# Recognizing a TerB family protein with a helical minibinder

The target, a TerB family tellurite resistance protein from Bacilli, presents a chemically mixed surface. Nonpolar and aromatic side chains on its helices lie beside a cluster of carboxylates and an N-terminal loop. A 63-residue minibinder must cover the nonpolar parts while leaving the polar groups either paired or in water.

Target sequence: MKKLTTEQSFEYYLSSLCMLGMHTINLSDEEIEYEIFEELAIDYPAALSPYTRELLVDNDIIDRELSLLSKQLQTKLFELDGGILWKVKALRTTPEWKEVLRLSDEIKGLIHQQWTDEELDYLLGK

Starting binder: SFEEDTKFYNSAFDKFVEIVEKRVEKGILDKEKSLESISLSPYALSQYIPPERFLELLKIILQ

Predicted complex (target, then binder):
Amino acid sequence: MKKLTTEQSFEYYLSSLCMLGMHTINLSDEEIEYEIFEELAIDYPAALSPYTRELLVDNDIIDRELSLLSKQLQTKLFELDGGILWKVKALRTTPEWKEVLRLSDEIKGLIHQQWTDEELDYLLGK
Amino acid sequence: SFEEDTKFYNSAFDKFVEIVEKRVEKGILDKEKSLESISLSPYALSQYIPPERFLELLKIILQ
């Protein structure tokens, strides 16, 4: 059960990244409101925190490059959070959001270069 | 800095509380999902967010 917090932390981290990507532009307004402006808003501060990033680096799940990119993603989300661009139309149309979506996809791409789907299932405790 | 991080995380927690309160008002709160989110947040955020804030949110979820 001590491994539970590492597995839970990675699940939280990866699920937050999976909410966000270029695919998000094509979701319905209602899906974007729920997934991004509510669920991601709740999850990303902890999922991308220094605690989570350091835990995943210490357990060799992500490397320092991925940790840095994840910190950049959190910073960009924080800059948008609660501001004038924190809305569906801005998500679909602004360069600020396009960069956030691209960065999330880049991080996910690097994870999938490092781990096979089977390895990811193991790290998630599946 | 620690001061900037503390400000950030407490602001984010305010939004978490606000979302939960609105879901309670609308009768749409998923208690199990909300408890999952709160159960993992203290491990990640405990150095920034006072423990009584987590207890306050838990009371809102469970009422």
């Amino acid at each position: 059960m001590k491994k539970l917090t590492t597995e839970q932390s990675f699940e939280y981290y990866l699920s937050s990244l999976c909410m966000l990507g270029m695919h998000t532009i094509n979701l319905s307004d209602e899906e974007i409101e729920y997934e991004i402006f509510e669920e991601l808003a709740i999850d990303y501060p902890a999922a991308l925190s220094p605690y989570t990033r350091e835990l995943l680096v210490d357990n060799d799940i992500i490397d320092r490059e991925l940790s840095l990119l994840s910190k950049q993603l959190q910073t960009k989300l924080f800059e948008l959070d609660g501001g004038i661009l924190w809305k569906v139309k801005a998500l679909r149309t602004t360069p600020e959001w396009k960069e956030v979506l691209r960065l999330s996809d880049e991080i996910k791409g690097l994870i999938h270069q490092q781990w096979t789907d089977e390895e990811l299932d193991y790290l998630l405790g599946k | 800095s620690f001061e900037e991080d503390t400000k950030f995380y407490n602001s984010a927690f305010d939004k978490f509380v606000e979302i939960v309160e609105k879901r309670v008002e609308k009768g749409i709160l998923d208690k199990e999902k909300s408890l999952e989110s709160i159960s993992l947040s203290p491990y990640a955020l405990s150095q920034y967010i006072p423990p009584e804030r987590f207890l306050e949110l838990l009371k809102i979820i469970l009422q």

All structures and outcomes here come from computed predictions of the interface, and none has been checked by experiment. Each step mutates the template, meaning the best binder so far, and a mutation is carried forward only where stated.

## Aromatic contacts and the third helix

The first step is Tyr43→Gln, in binder helix 2, where the tyrosine lies against target Tyr51. It is predicted to destabilize the complex. The variant has no reliable placement, so the cost of losing an aromatic pairing can only be inferred for this template.

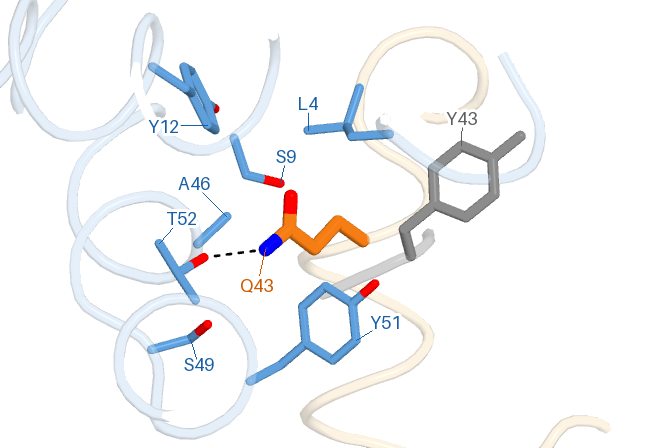
Tyr43→Gln near target Ser9, Tyr12 and Tyr51, with the old side chain gray, the new one orange and target residues blue. Dashes in these pictures mark polar contacts in a single prediction; the text follows the consensus of the predictions, so the two can differ.

Phe8→Ile, in helix 1, replaces a ring that touches target Tyr44, Pro45, Gln74 and Phe78. The predicted complex is less stable, and its geometry is uncertain. In this setting, the shorter isoleucine may cover too little of the patch.

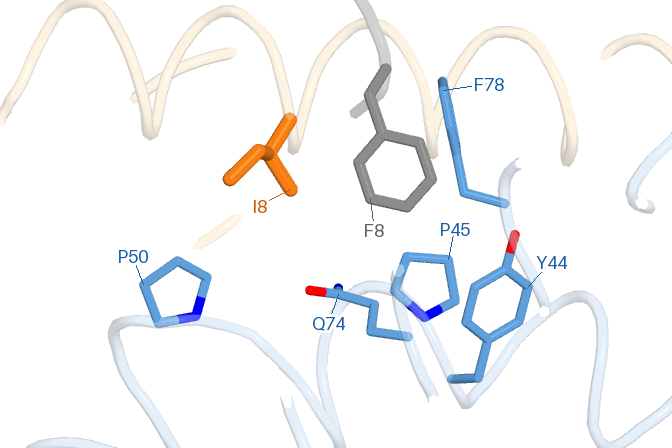
Phe8→Ile beside target Tyr44, Pro45, Gln74 and Phe78.

Leu58→Glu alters a helix 3 residue with no consistent target contact. The mutation is predicted to stabilize the complex and enters the template. The glutamate only grazes target Met1, while binder Ile38 gains contact with that methionine and binder Phe8 loses target Gln74. A polar side chain may suit this peripheral position better.

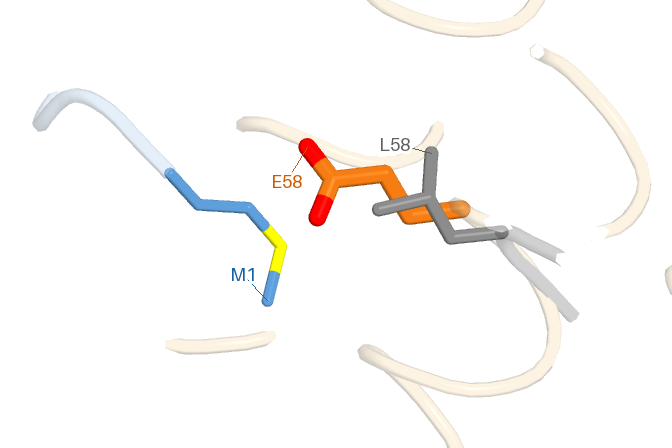
Leu58→Glu with target Met1.

Phe54→Gln, also in helix 3, removes a ring resting on target Met1. Strong destabilization is predicted, and no dependable arrangement emerges. The phenylalanine may support both the methionine and the binder's own fold, roles an amide would fill poorly.

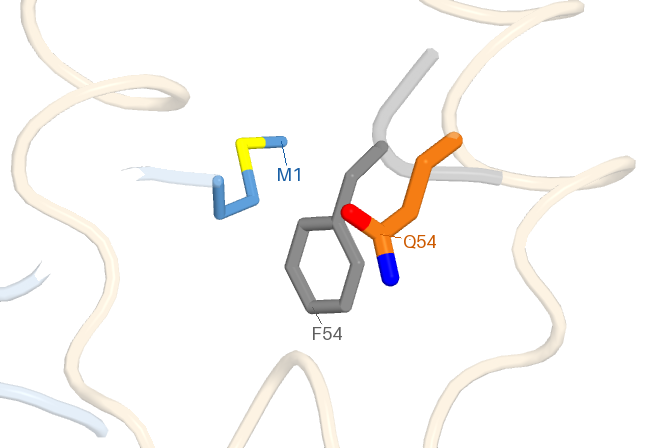
Phe54→Gln with target Met1.

## Helix 2 and its neighbours

The next step combines Ala44→Leu and Glu58→Asp. The alanine sits against target Ala46 and Tyr51, and the glutamate brushes target Met1. The pair is predicted to destabilize the complex greatly, leaving the new contacts unresolved. Leucine may crowd a tight space, but the shortened acid could also contribute.

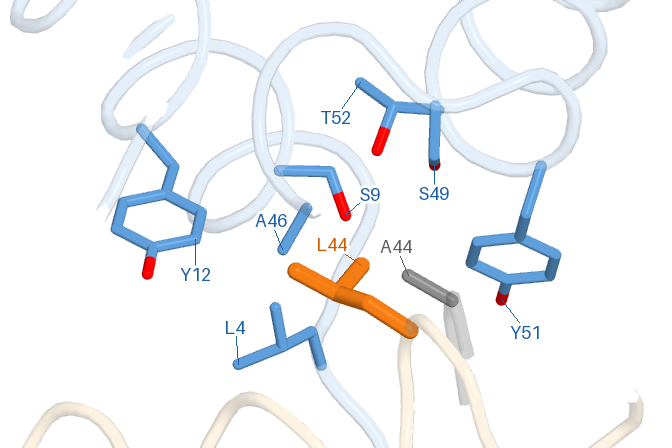
Ala44→Leu among target Ala46, Ser49 and Tyr51.

Ala12→Trp and Ala44→Asn enlarge two methyl side chains, the first facing target Pro45 and the second target Ala46 and Tyr51. Predicted stability falls sharply, and the binder cannot be placed with confidence. Crowding is plausible at either site, and the step does not separate them.

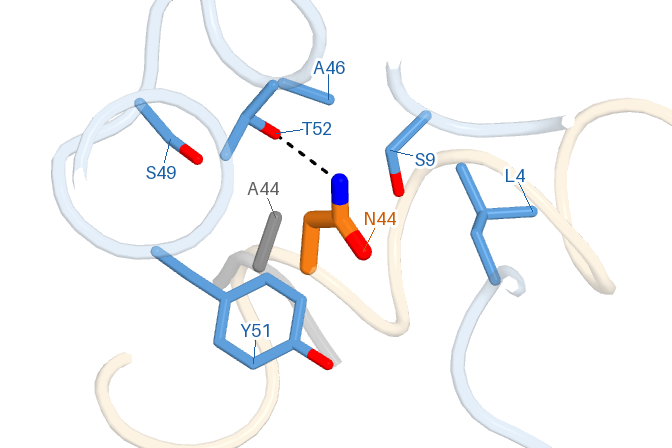
Ala44→Asn among target Ala46, Ser49 and Tyr51.

Ser39→Trp puts an indole where a small hydroxyl side chain meets target Leu4. This is expected to destabilize the complex. No clear binding mode results, perhaps because the ring lacks room beside the target's N-terminal loop.

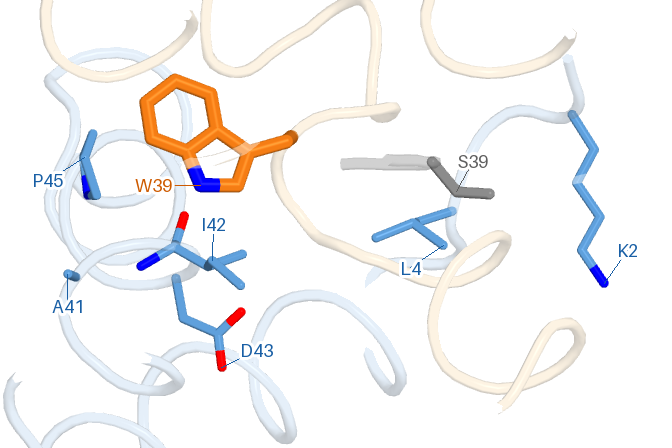
Ser39→Trp laid onto the template's pose, near target Lys2, Leu4 and Asp43.

Ile38→Leu moves the branch point of a side chain touching target Met1. It is predicted to stabilize the complex greatly and is retained. The leucine has no persistent target contact at this stage, but binder Leu40 now reaches target Tyr51. Leucine generally fits helices better than β-branched isoleucine and may help seat helix 2, although the contacts alone do not explain so large a gain.

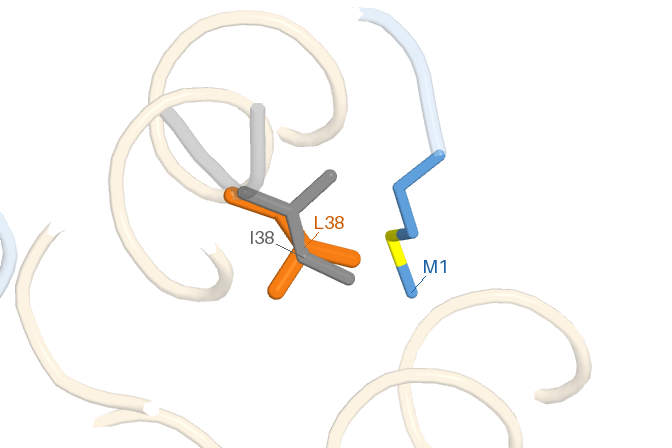
Ile38→Leu with target Met1.

Tyr48→Gly strips the side chain from a helix 2 residue that has no regular target partner. The modelled complex is strongly destabilized. The binder shifts, losing hydrogen bonds from its Tyr9 to target Gln74 and from its Tyr43 to the target Met1 backbone, along with the contact between its Leu40 and target Tyr51. Glycine probably loosens the helix or its internal packing, with effects well beyond the mutated site.

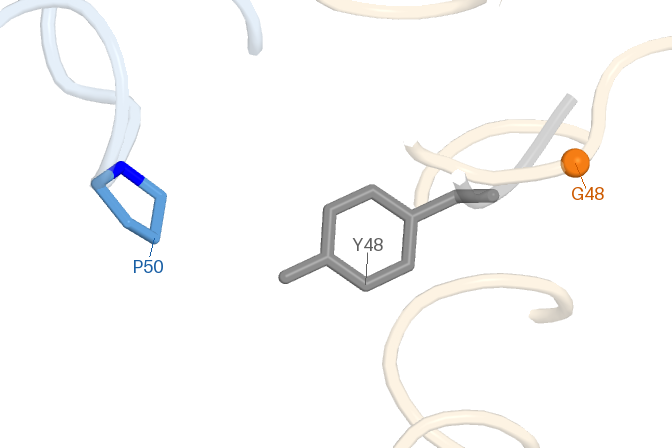
Tyr48→Gly near target Pro50.

## Helix 1 and the flanking positions

Phe16→Arg and Arg23→Phe exchange a ring and a charge along helix 1. The original phenylalanine covers target Ile42, and the original arginine forms salt bridges with target Glu38 and Glu39. The exchange is predicted to destabilize the complex severely and yields no trustworthy structure. Composition is unchanged, which suggests that the placement of one or both groups matters.

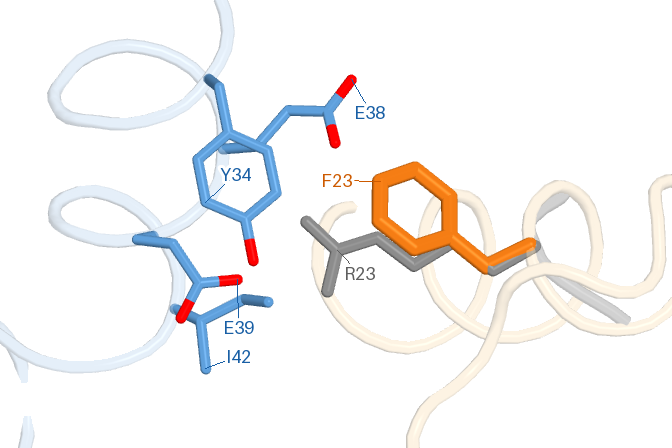
Arg23→Phe superimposed on the template's pose, with target Tyr34, Glu38, Glu39 and Ile42.

Phe8→Ile and Tyr43→Gln now come together. In this template the phenylalanine touches target Phe78, while the tyrosine hydrogen-bonds to the backbone of target Met1, Lys2 and Lys3 and lies against target Lys2, Lys3 and Tyr51. The pair is predicted to stabilize the complex, and both are kept. The isoleucine still meets target Phe78, and the glutamine retains target Lys3 and Tyr51 without the backbone bonds. Binder Leu45 gains target Pro45, as binder Leu40 loses target Tyr51.

Each mutation was unfavorable alone in the starting binder. The reversal may reflect their acting together, or a binder seated differently now that it carries Glu58 and Leu38.

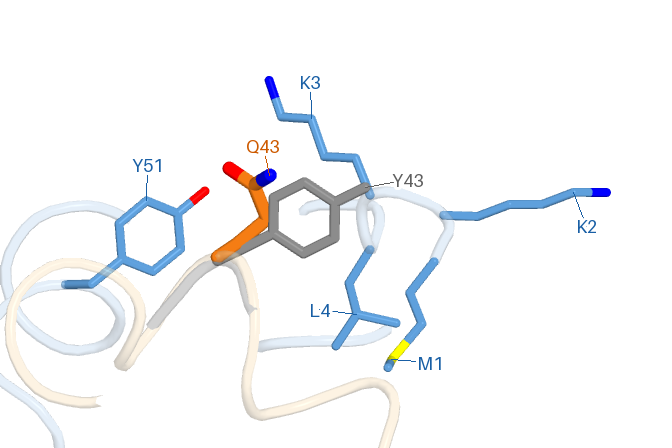
Tyr43→Gln beside target Met1 through Leu4 and Tyr51.

Glu58→Val replaces the acid that lightly touches target Met1. A large loss of stability is predicted, with no well-defined complex. Since glutamate also outperformed leucine, the position seems to disfavor nonpolar residues, and valine's β-branch may weaken the helix as well.

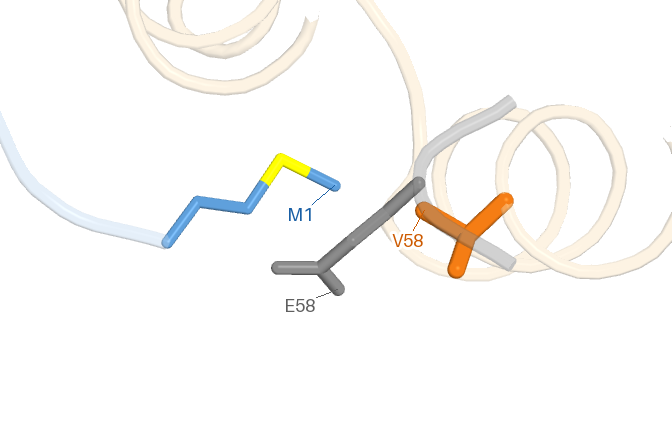
Glu58→Val with target Met1.

Ala12→Ile enlarges the residue facing target Pro45, this time as a single mutation. It is predicted to destabilize the complex markedly. The new contacts cannot be assigned, but the result suggests that the helices approach too closely here for a bulky side chain.

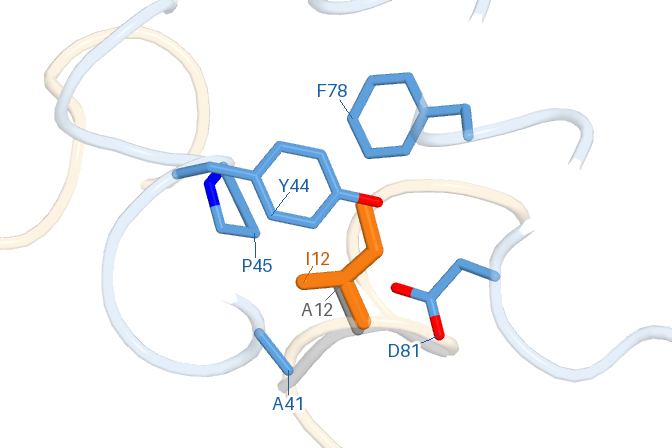
Ala12→Ile overlaid on the template's pose, near target Tyr44, Pro45 and Phe78.

Tyr9→Leu is paired with Ser39→Val. The tyrosine contacts target Pro45 and Phe78 and hydrogen-bonds to target Gln74, while the serine skims target Lys2 and Leu4. The computed complex is much less stable, and its arrangement is in doubt. Both mutations remove a hydroxyl and alter shape, so either could be responsible.

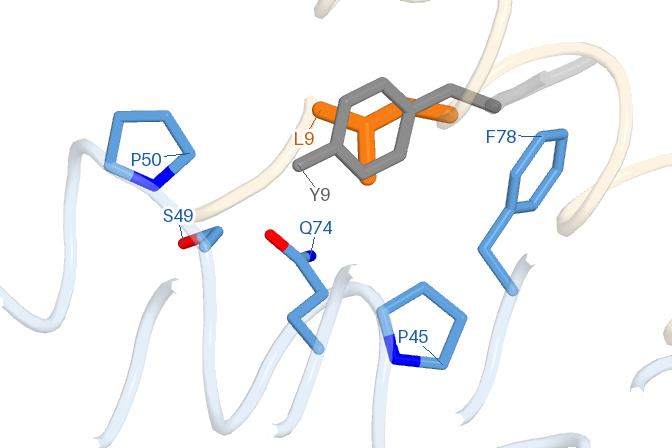
Tyr9→Leu with target Pro45, Gln74 and Phe78.

Ile19→Arg changes a residue nestled against target Glu38 and Ile42. Strong destabilization is predicted, without a credible docking geometry. Although arginine could in principle pair with the glutamate, compact nonpolar packing appears to matter more here.

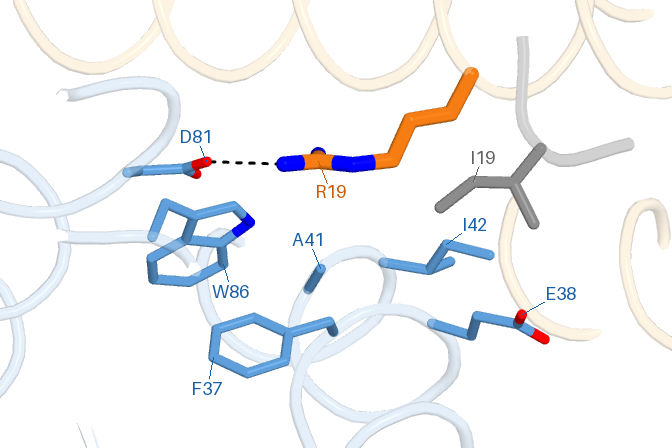
Ile19→Arg near target Phe37, Glu38 and Ile42.

## The rim of the interface

Pro42→Lys, in helix 2, replaces a proline in contact with target Met1. It is predicted to stabilize the complex and joins the template. Lysine keeps the methionine contact, and binder Gln43 gains a hydrogen bond to target Ser9 while leaving target Lys3. Binder Lys33 loses a hydrogen bond to target Tyr34. Removing proline's backbone constraint may let the adjacent glutamine settle differently.

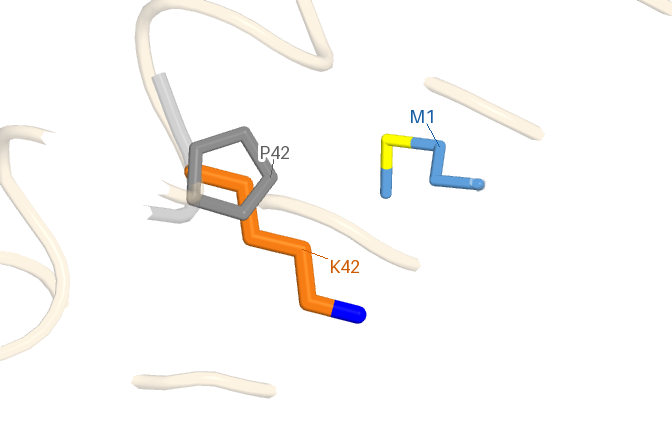
Pro42→Lys with target Met1.

Glu36→Gly removes a side chain that leans on target Tyr12 and hydrogen-bonds to it. Predicted stability is essentially unchanged, so the template keeps glutamate. In the variant, the backbones of binder Gly36 and Ser37 bond to that tyrosine, which may compensate, though binder Leu45 loses target Pro45.

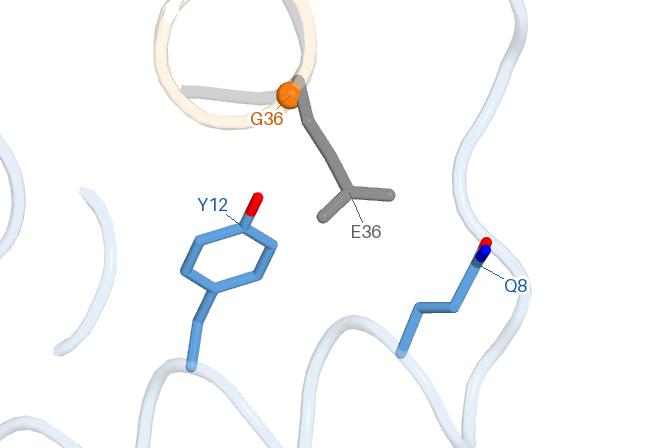
Glu36→Gly beside target Gln8 and Tyr12.

Arg23→Trp replaces the salt-bridge partner of target Glu38 and Glu39. The mutation is predicted to be roughly neutral and is not adopted. The indole spreads over target Tyr34, Glu38, Glu39 and Ile42 and hydrogen-bonds to target Glu38, apparently offsetting the lost charge pairing.

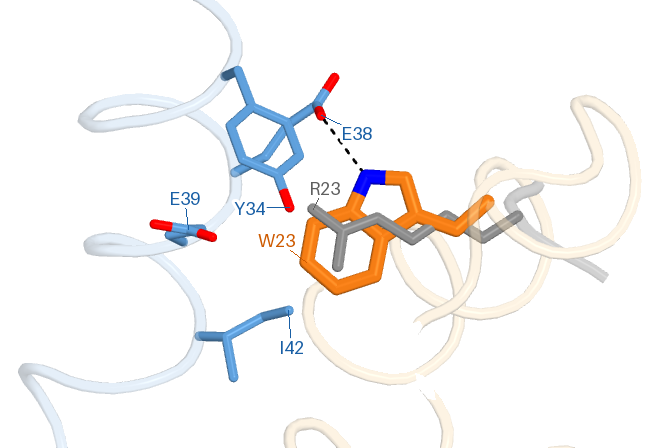
Arg23→Trp among target Tyr34, Glu38, Glu39 and Ile42.

Glu58→Arg reverses the charge of a side chain that now rests on target Met1. The complex is predicted to be about as stable as before, and glutamate stays. Arginine makes only glancing contact with the methionine. Its acceptance suggests that a long polar side chain matters more than the sign of the charge.

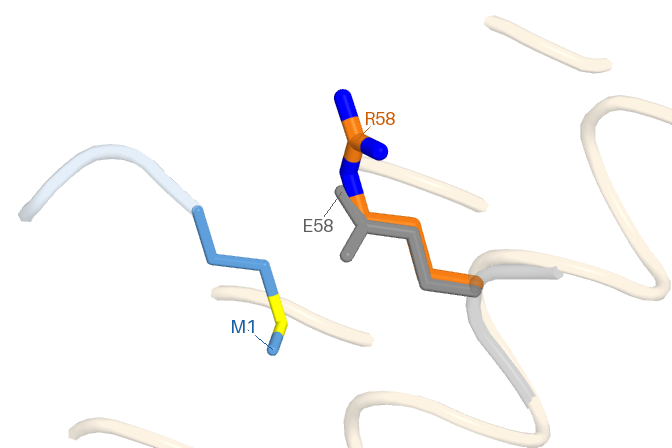
Glu58→Arg with target Met1.

## The interface as a whole

The best design carries Phe8→Ile, Ile38→Leu, Pro42→Lys, Tyr43→Gln and Leu58→Glu. Its interface is modelled with confidence, and its complex is predicted to be far more stable than that of the starting binder.

Final binder: SFEEDTKIYNSAFDKFVEIVEKRVEKGILDKEKSLESLSLSKQALSQYIPPERFLELEKIILQ

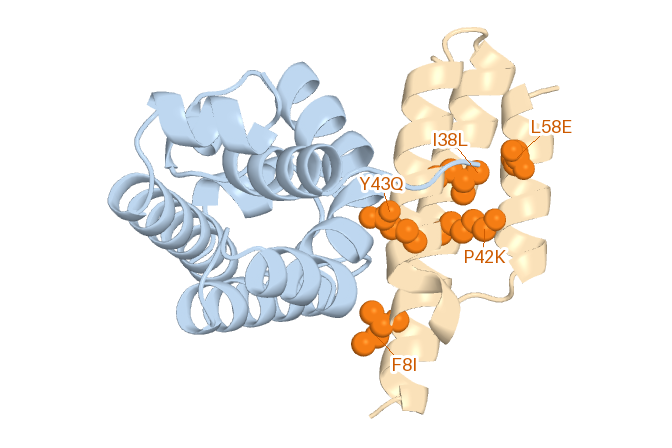
The final complex, with the target pale blue, the binder pale orange and side chains that differ from the start as orange spheres.

The predictions favor a largely nonpolar face on helix 1. Binder Ile8, Tyr9 and a small Ala12 cover the patch formed by target Pro45 and Phe78, with the tyrosine also bonding to target Gln74, and binder Phe16 and Ile19 cover target Ile42. Cations border this face: binder Lys15 pairs with target Asp81, and binder Lys22, Arg23 and Lys33 engage the target's Glu38 and Glu39 cluster. Tryptophan serves about equally well at binder position 23.

On helix 2, they favor Leu40, a small Ala44 and Leu45 around target Ala46. Polar binder residues supply hydrogen bonds, from Glu36 to target Tyr12, Ser37 to target Asp43, Ser39 to the target Lys2 backbone, and Gln43 to target Ser9 and the target Leu4 backbone. Binder Leu38, Lys42 and a long polar residue at 58 gather around target Met1.

In the binder, the predictions disfavor bulk at positions 12 and 39, and possibly 44, as well as arginine at 19, leucine or valine at 58, glycine in place of Tyr48 and glutamine in place of Phe54. Ile8 and Gln43 are supported only as a pair, in a binder that already carries Leu38 and Glu58.